Nanobody mutations against a carboxypeptidase regulatory-like domain

The binder, a nanobody, covers a surface of strands and neighbouring loops on a carboxypeptidase regulatory-like domain-containing protein from Cytophagales. All structures and binding outcomes here are computed predictions, and none is measured in an assay.

Target sequence: MNTNPSVITGSVCTADKQPVAEARVYFVAGPVALPDITTLTDSAGKFSLSAPVDGTYQIGCTVDGFEPATASVAITKGENAQLEISLKR

Starting nanobody: QVQLVESGGGLVQPGGSLRLSCAASGFISSINLMAWFRQAPGKEREGVSWLNLRDDITTYVDSVKDRFTISRHNANNTVYLQMNMLKPEDTAIYYCAAIRLVRRGYPYGKEQYWGQGTQVTVSS

A model of the two together, with the target as the first chain:
């Protein structure tokens, strides 16, 4: 097991590839109990989350004006992961 | 507001199969994920499989991958878990869950609803 948390990084954009700032990104489910911590996308639509262990995570994203979305990401061998979330109005 | 009813559990020999059903009713139009969780005696409840209702992408934990299949039947608002090649370690109470994402802030990022559970026992 990796003693340092893995990092999930990524971006939130519209279907037209426009970045979505200040979108809330958070864990919905994962391999262990996770704190209810929300991060916000920056002006380029980018975010990061720390994944404490290997496993499959469900990531949620919500922001006014868009339908809520979820995406799945797997952490294996303690490696970092990247995730792209596309939102629909 | 969302009601979930599981069925299909039972006693089966190792190597056998079961299909669990989860009927959803109530205010279900905005549910984002349907999921199956399980809780073995003396252990914490753990997720098993997820179905994204927007795009039908399915996700599984490694221990059940290639043996379990989550699916849905749109006409009756029912989600299934087909469990094949069952092992004694799959013995647990299986719970259906529905997850709705909410736009309001922490801690209201999600609402999660649970069924009452159905017992699956794998024993020779």
């Amino acid at each position: 097991m990796n003693t340092n948390p893995s990092v999930i990084t990524g971006s939130v954009c519209t279907a037209d590839k426009q970045p979505v700032a200040e979108a809330r990104v958070y864990f919905v489910a994962g391999p262990v109990a996770l704190p209810d911590i929300t991060t916000l996308t920056d002006s380029a639509g980018k975010f990061s989350l720390s994944a404490p262990v290997d496993g499959t995570y469900q990531i949620g994203c919500t922001v006014d004006g868009f339908e809520p979305a979820t995406a799945s990401v797997a952490i294996t061998k303690g490696e970092n992961a990247q995730l792209e979330i596309s939102l629909k109005r | 507001q969302v009601q979930l009813v599981e069925s299909g559990g039972g006693l089966v020999q190792p190597g056998g199969s079961l299909r669990l059903s989860c009927a959803a009713s109530g205010f279900i139009s905005s549910i984002n994920l349907m999921a199956w969780f399980r809780q073995a005696p003396g252990k914490e409840r753990e997720g098993v499989s997820w179905l994204n209702l927007r795009d039908d992408i399915t996700t599984y934990v490694d221990s059940v991958k290639d043996r379990f299949t989550i699916s849905r039947h749109n006409a009756n608002n029912t989600v299934y878990l087909q469990m094949n090649m069952l092992k004694p370690e799959d013995t647990a109470i299986y719970y259906c869950a529905a997850i709705r994402l909410v736009r309001r802030g922490y801690p209201y990022g999600k609402e999660q609803y649970w069924g009452q559970g159905t017992q699956v026992t794998v024993s020779s």

Numbering runs sequentially along each chain and follows no antibody convention. Each mutation alters the incumbent, the best design so far, and is compared with it.

Trial 1. Does L33D, in CDR1, leave predicted affinity intact? Prediction: No, it drops sharply. Leucine packs against the target's Q58 and T70, whereas the aspartate variant has no reliable pose. A charge is probably costly to bury here.

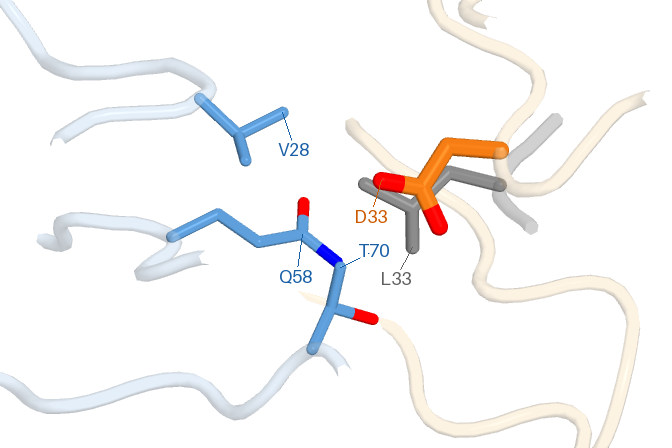
L33D beside target V28, Q58 and T70, with the old side chain gray, the new one orange and target residues blue. Throughout, dashed lines are the polar contacts of just the one model drawn; the text counts only contacts that most of the models share.

Trial 2. If we introduce Y108G in CDR3, should we expect the binder to improve? Prediction: Yes, improvement is expected. Tyrosine makes no consistent contact, while the glycine backbone hydrogen-bonds to target T38. Removing the side chain may let the loop approach more closely. Y108G joins the incumbent.

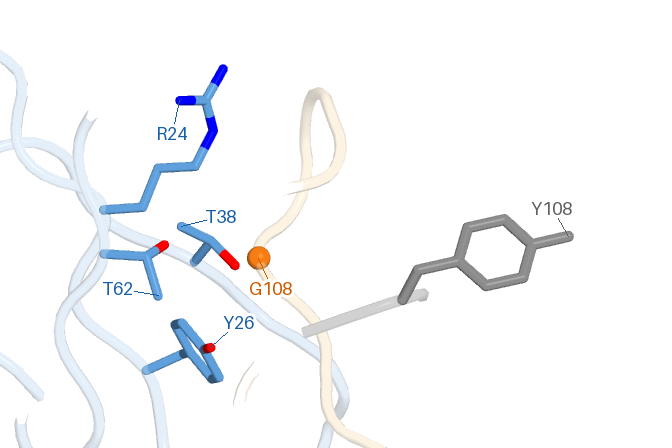
Y108G near target R24, Y26, T38 and T62, with the old binder overlaid on the new pose.

Trial 3. Would dropping L33R from the panel mean missing a better binder? Prediction: No, modelled binding declines steeply. Leucine's packing on target Q58 and T70 gives way to an uncertain pose. Both charges fare badly, suggesting that this CDR1 site prefers a neutral side chain.

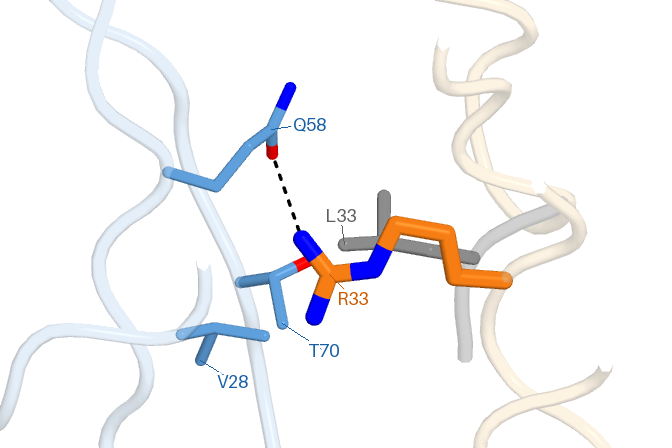
L33R with target V28, Q58 and T70.

Trial 4. Does predicted affinity survive R54L, in CDR2? Prediction: No, it falls. Arginine hydrogen-bonds to the backbone of target S86. Leucine's side chain cannot do so and only grazes target K88, which may account for the decline.

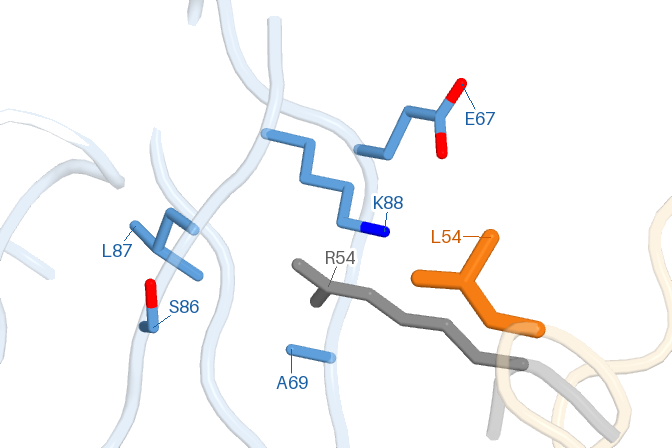
R54L with target E67, A69, S86, L87 and K88.

Trial 5. Should we expect T59P, in CDR2, to improve the binder? Prediction: No, expect a decline. Threonine packs on target T56 and S72 and hydrogen-bonds to S72. Proline keeps only the S72 packing, so the lost hydroxyl probably matters, although proline also constrains the backbone.

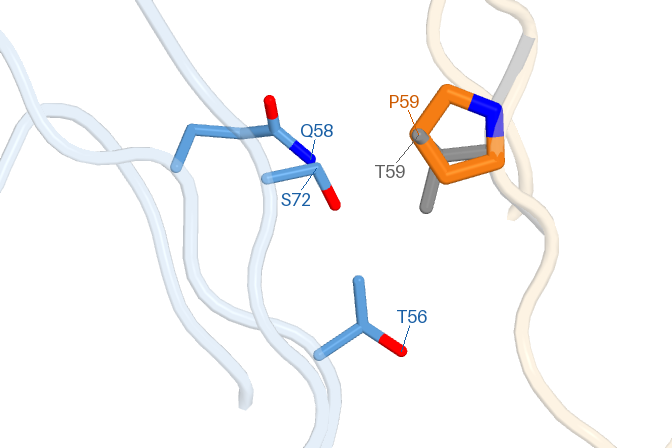
T59P with target T56, Q58 and S72.

Trial 6. Would leaving out L101R, in CDR3, cost us a better binder? Prediction: No, computed binding is far weaker. Leucine nestles among target Y26, V28, G60, T62, P68 and T70, but the arginine variant cannot be placed with confidence. This uncharged patch seems ill suited to a long, charged side chain.

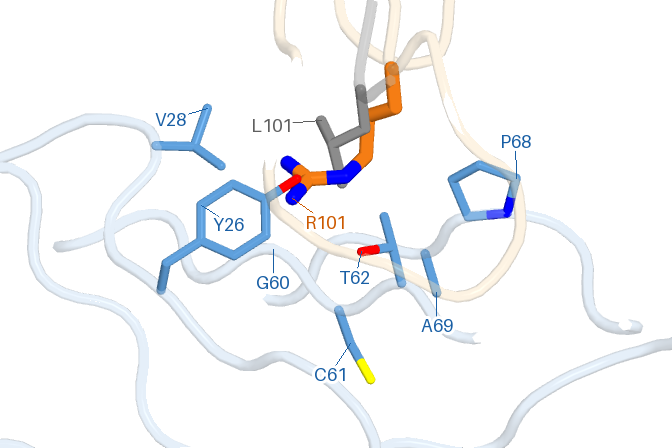
L101R overlaid on the earlier design's pose, with target Y26, V28, G60, C61, T62, P68 and A69.

Trial 7. Does V102I, in CDR3, leave predicted affinity intact? Prediction: Yes, it is about the same. Both branched side chains merely brush target Y26 and T62, so the extra carbon apparently adds little. The incumbent keeps valine.

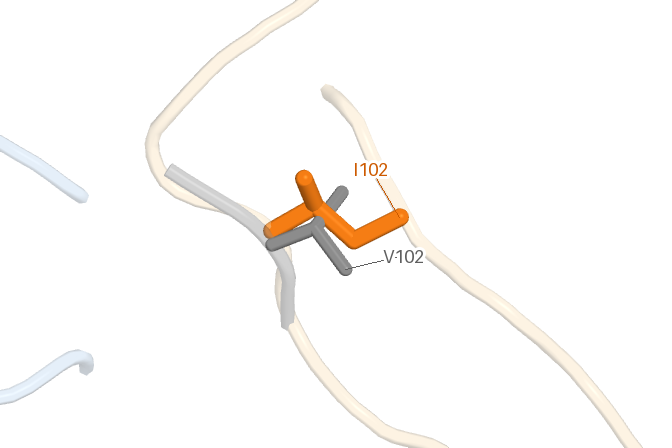
V102I, with no target residue near enough to draw.

Trial 8. If we introduce T59Y, should the binder improve? Prediction: No, expect a large decline. Threonine packs on target T56 and S72 and hydrogen-bonds to the latter, while tyrosine yields no dependable pose. It retains a hydroxyl, but on a ring probably too bulky for this CDR2 site.

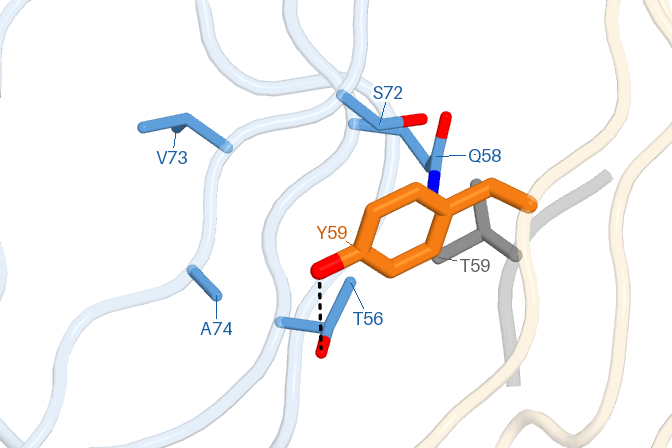
T59Y with target T56, Q58, S72, V73 and A74.

Trial 9. Would skipping L33Q mean missing a better binder? Prediction: No, modelled binding weakens. Glutamine replaces leucine's packing on target Q58 and T70 with hydrogen bonds to both. Binder W50 and L101 gain packing, but binder N52 loses a hydrogen bond to target T70 and binder R103 leaves target P68. A neutral polar group seems better tolerated than a charge, yet inferior to leucine.

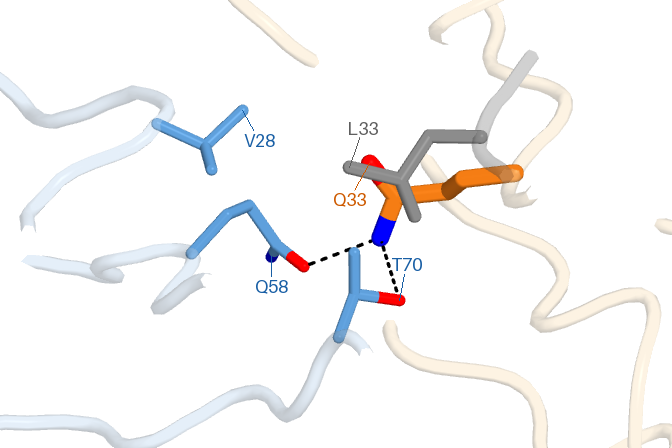
L33Q with target V28, Q58 and T70.

Trial 10. Does predicted affinity hold up under G108F? Prediction: No, it drops. Phenylalanine packs on target D36 but gives up glycine's backbone hydrogen bond to target T38. Binder L101 gains target A69 while binder R103 loses target P68. The ring seems a poor exchange for the backbone contact.

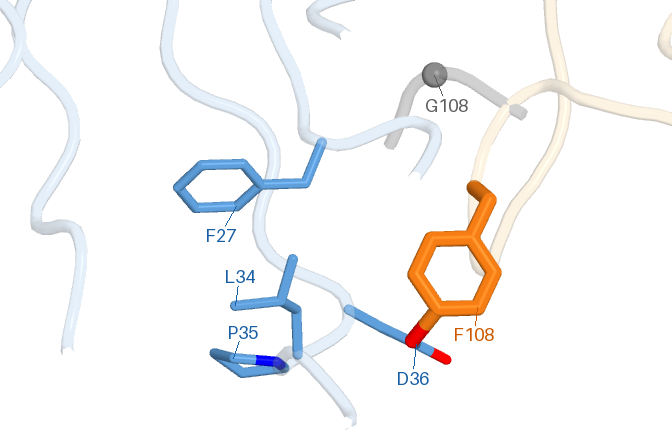
G108F near target F27, L34, P35 and D36, with the old binder overlaid on the new pose.

Trial 11. Should we expect improvement from G109D, in CDR3? Prediction: No, expect a decline. Glycine's backbone hydrogen-bonds to target Y26, which aspartate scarcely reaches. The added side chain may hold the loop away.

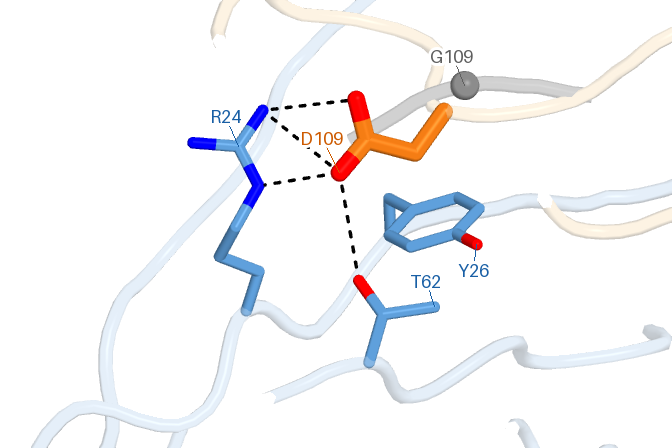
G109D with target R24, Y26 and T62.

Trial 12. Would dropping R103Y, in CDR3, mean missing a better binder? Prediction: Yes, it is expected to bind better. Arginine packs on target T62 and P68 and hydrogen-bonds to the backbone of target F66. Tyrosine instead lies against target R24, T62, V63 and D64. Removing a positive charge near that R24 may help. R103Y is carried forward.

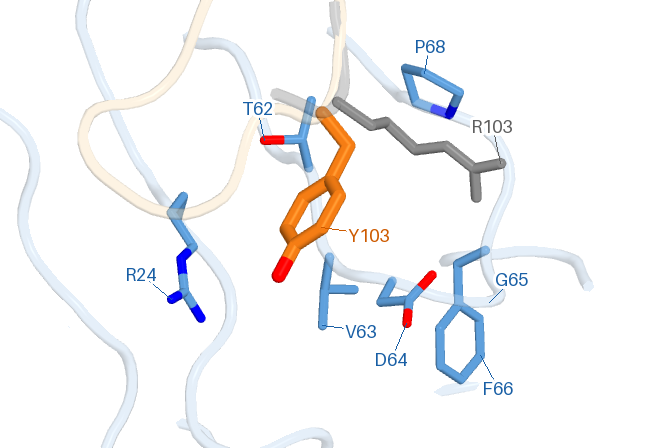
R103Y with target R24, T62, V63, D64, G65, F66 and P68.

Trial 13. Does V102A leave predicted affinity intact? Prediction: No, it falls sharply. Valine only skims target Y26 and T62, and alanine only T62, which explains little. However, binder Y103 trades target R24 and D64 for P68, and binder G105 loses its backbone hydrogen bond to that R24. Since isoleucine is tolerated, a branched side chain may support CDR3's shape.

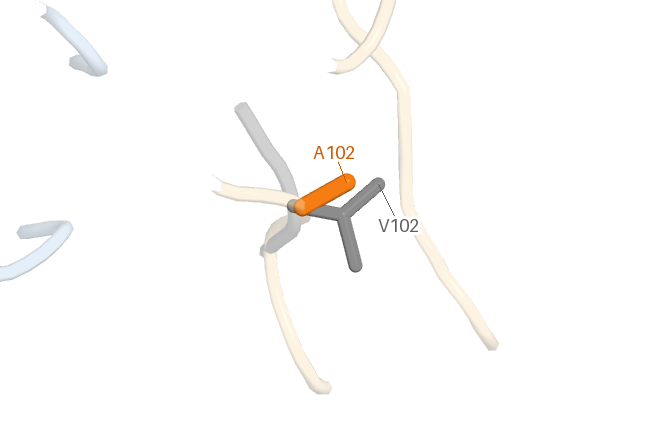
V102A, with no target residue near enough to draw.

Trial 14. If we introduce G108Q, should we expect a better binder? Prediction: No, expect a steep decline. Glutamine packs on target Y26 and D36 and hydrogen-bonds to D36, but glycine's bond to target T38 disappears. Binder Y106 also loses its hold on T38, and binder L101 leaves target V28. The new contacts apparently cannot repay these losses.

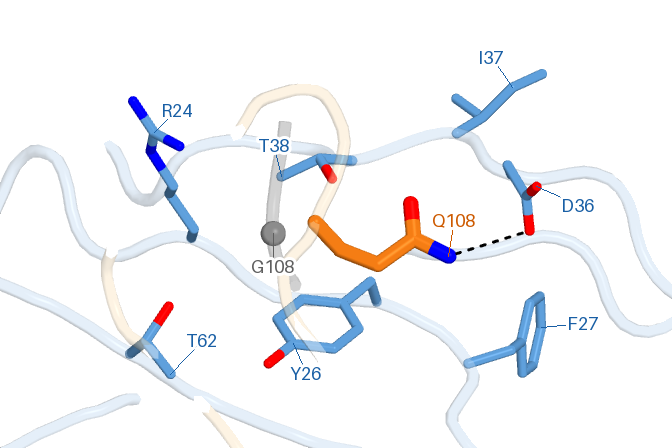
G108Q with target R24, Y26, F27, D36, I37, T38 and T62.

Trial 15. Would omitting G108L cost us a better binder? Prediction: No, computed binding is much weaker. Leucine only brushes target Y26 and D36, and the backbone bond to target T38 is again lost. Contacts also shift in CDR1 and CDR2. Every side chain tried here trails glycine, suggesting that the loop needs its smallness or flexibility.

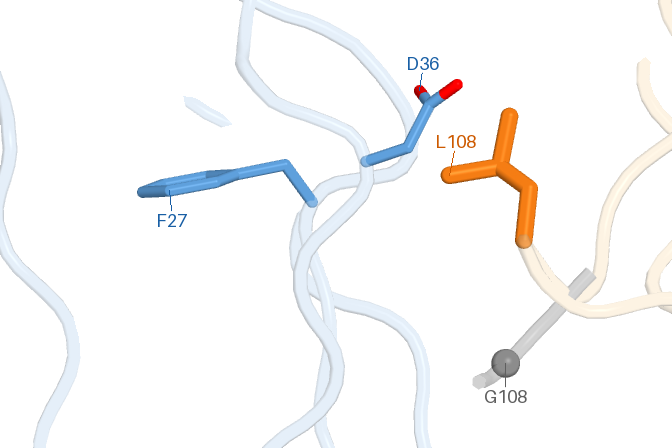
G108L near target F27 and D36, with the old binder overlaid on the new pose.

Trial 16. Does N52D, in CDR2, preserve predicted affinity? Prediction: No, it drops steeply. Asparagine hydrogen-bonds to both the side chain and backbone of target T70. Aspartate keeps only the side-chain bond, and binder L33 loses its packing on target Q58. The likely cause is the swap of an amide donor for a negative charge.

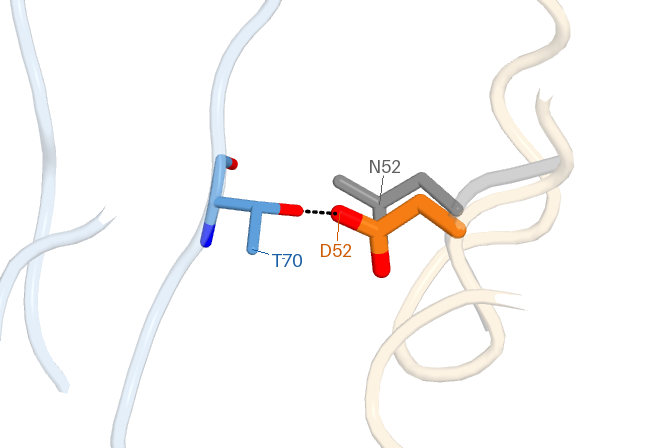
N52D with target T70.

Trial 17. Should we expect Y103P to improve the binder? Prediction: Yes, improvement is expected. Proline makes only glancing contact with target R24, T62, V63 and D64, where tyrosine packs, so local contacts do not explain the gain. Elsewhere, binder L33 shifts from target T70 to V28, and binder N52 gains a hydrogen bond to target Q58 as binder W50 leaves it. Proline may stiffen CDR3 in a useful shape. Y103P enters the incumbent.

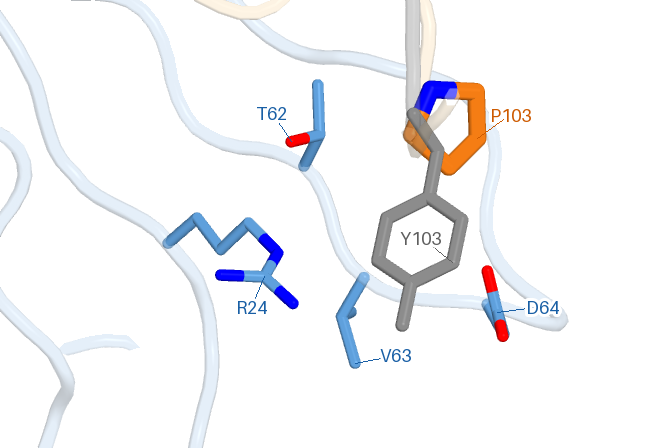
Y103P with target R24, T62, V63 and D64.

Trial 18. Would dropping L101Y mean missing a better binder? Prediction: No, modelled binding declines sharply. Like leucine, tyrosine packs on target Y26, P68 and T70, but it exchanges G60 for V28. Binder I99 loses that V28, and binder G109 loses its hydrogen bond to target Y26. The larger ring probably displaces its neighbours.

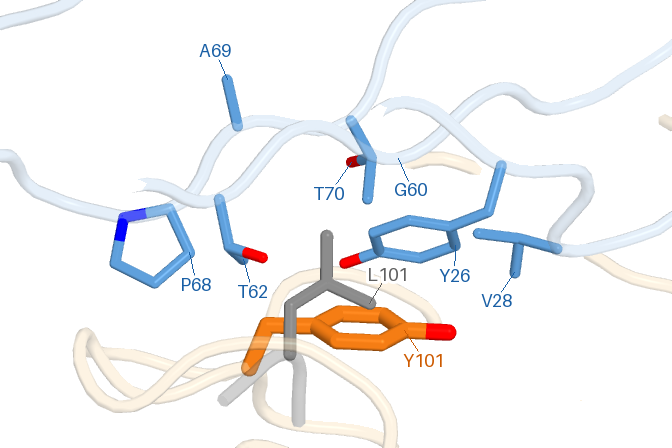
L101Y with target Y26, V28, G60, T62, P68, A69 and T70.

Trial 19. Does N52W leave predicted affinity intact? Prediction: No, it falls steeply. Asparagine now hydrogen-bonds to target Q58, T70 and S72, whereas the tryptophan variant has no trustworthy pose. Its bulky ring probably cannot fit this polar network.

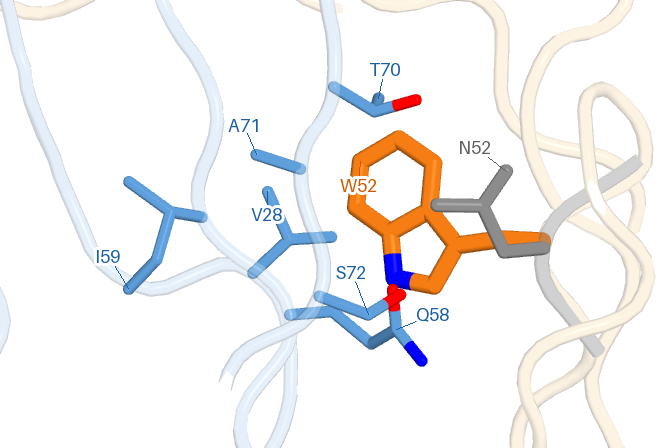
N52W overlaid on the earlier design's pose, with target V28, Q58, I59, T70, A71 and S72.

The best design comes from trial 17. It carries Y108G and R103P, the latter reached by way of tyrosine, and is predicted to bind far better than the starting nanobody, with a confidently modelled interface.

Final nanobody: QVQLVESGGGLVQPGGSLRLSCAASGFISSINLMAWFRQAPGKEREGVSWLNLRDDITTYVDSVKDRFTISRHNANNTVYLQMNMLKPEDTAIYYCAAIRLVPRGYPGGKEQYWGQGTQVTVSS

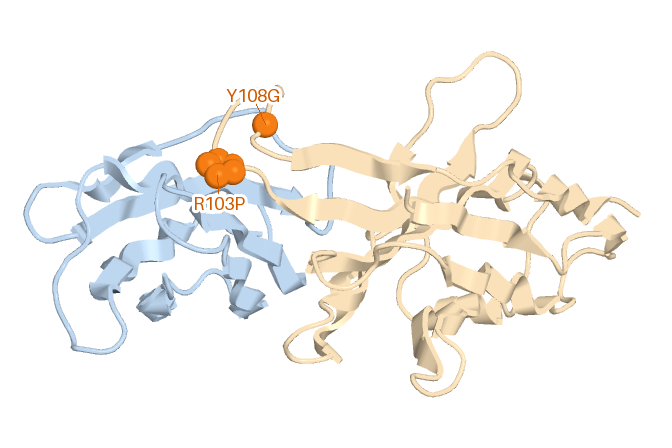
The final complex, with the target pale blue, the binder pale orange and side chains that differ from the start as orange spheres.

Against this target, the predictions favor medium-sized hydrophobic side chains on the strands. Binder L33 covers target V28 and Q58, while binder L101 fits among target Y26, G60, P68 and T70. Untested binder W50 and I99 add packing on target A29 and V28, respectively. Alongside these, compact neutral polar residues are preferred: binder N52 hydrogen-bonds to target Q58, T70 and S72, and binder T59 to target Q58 and the T56 backbone. Arginine is favored over leucine at binder 54.

In CDR3, the predictions favor valine or isoleucine at 102, proline at 103 and glycine at 108 and 109, with the last offering its backbone to target Y26. Within the binder, they argue against charge at 33, 52, 101 and 109, large rings at 52, 59 and 101, glutamine at 33, proline at 59, alanine at 102 and any of the tested side chains at 108.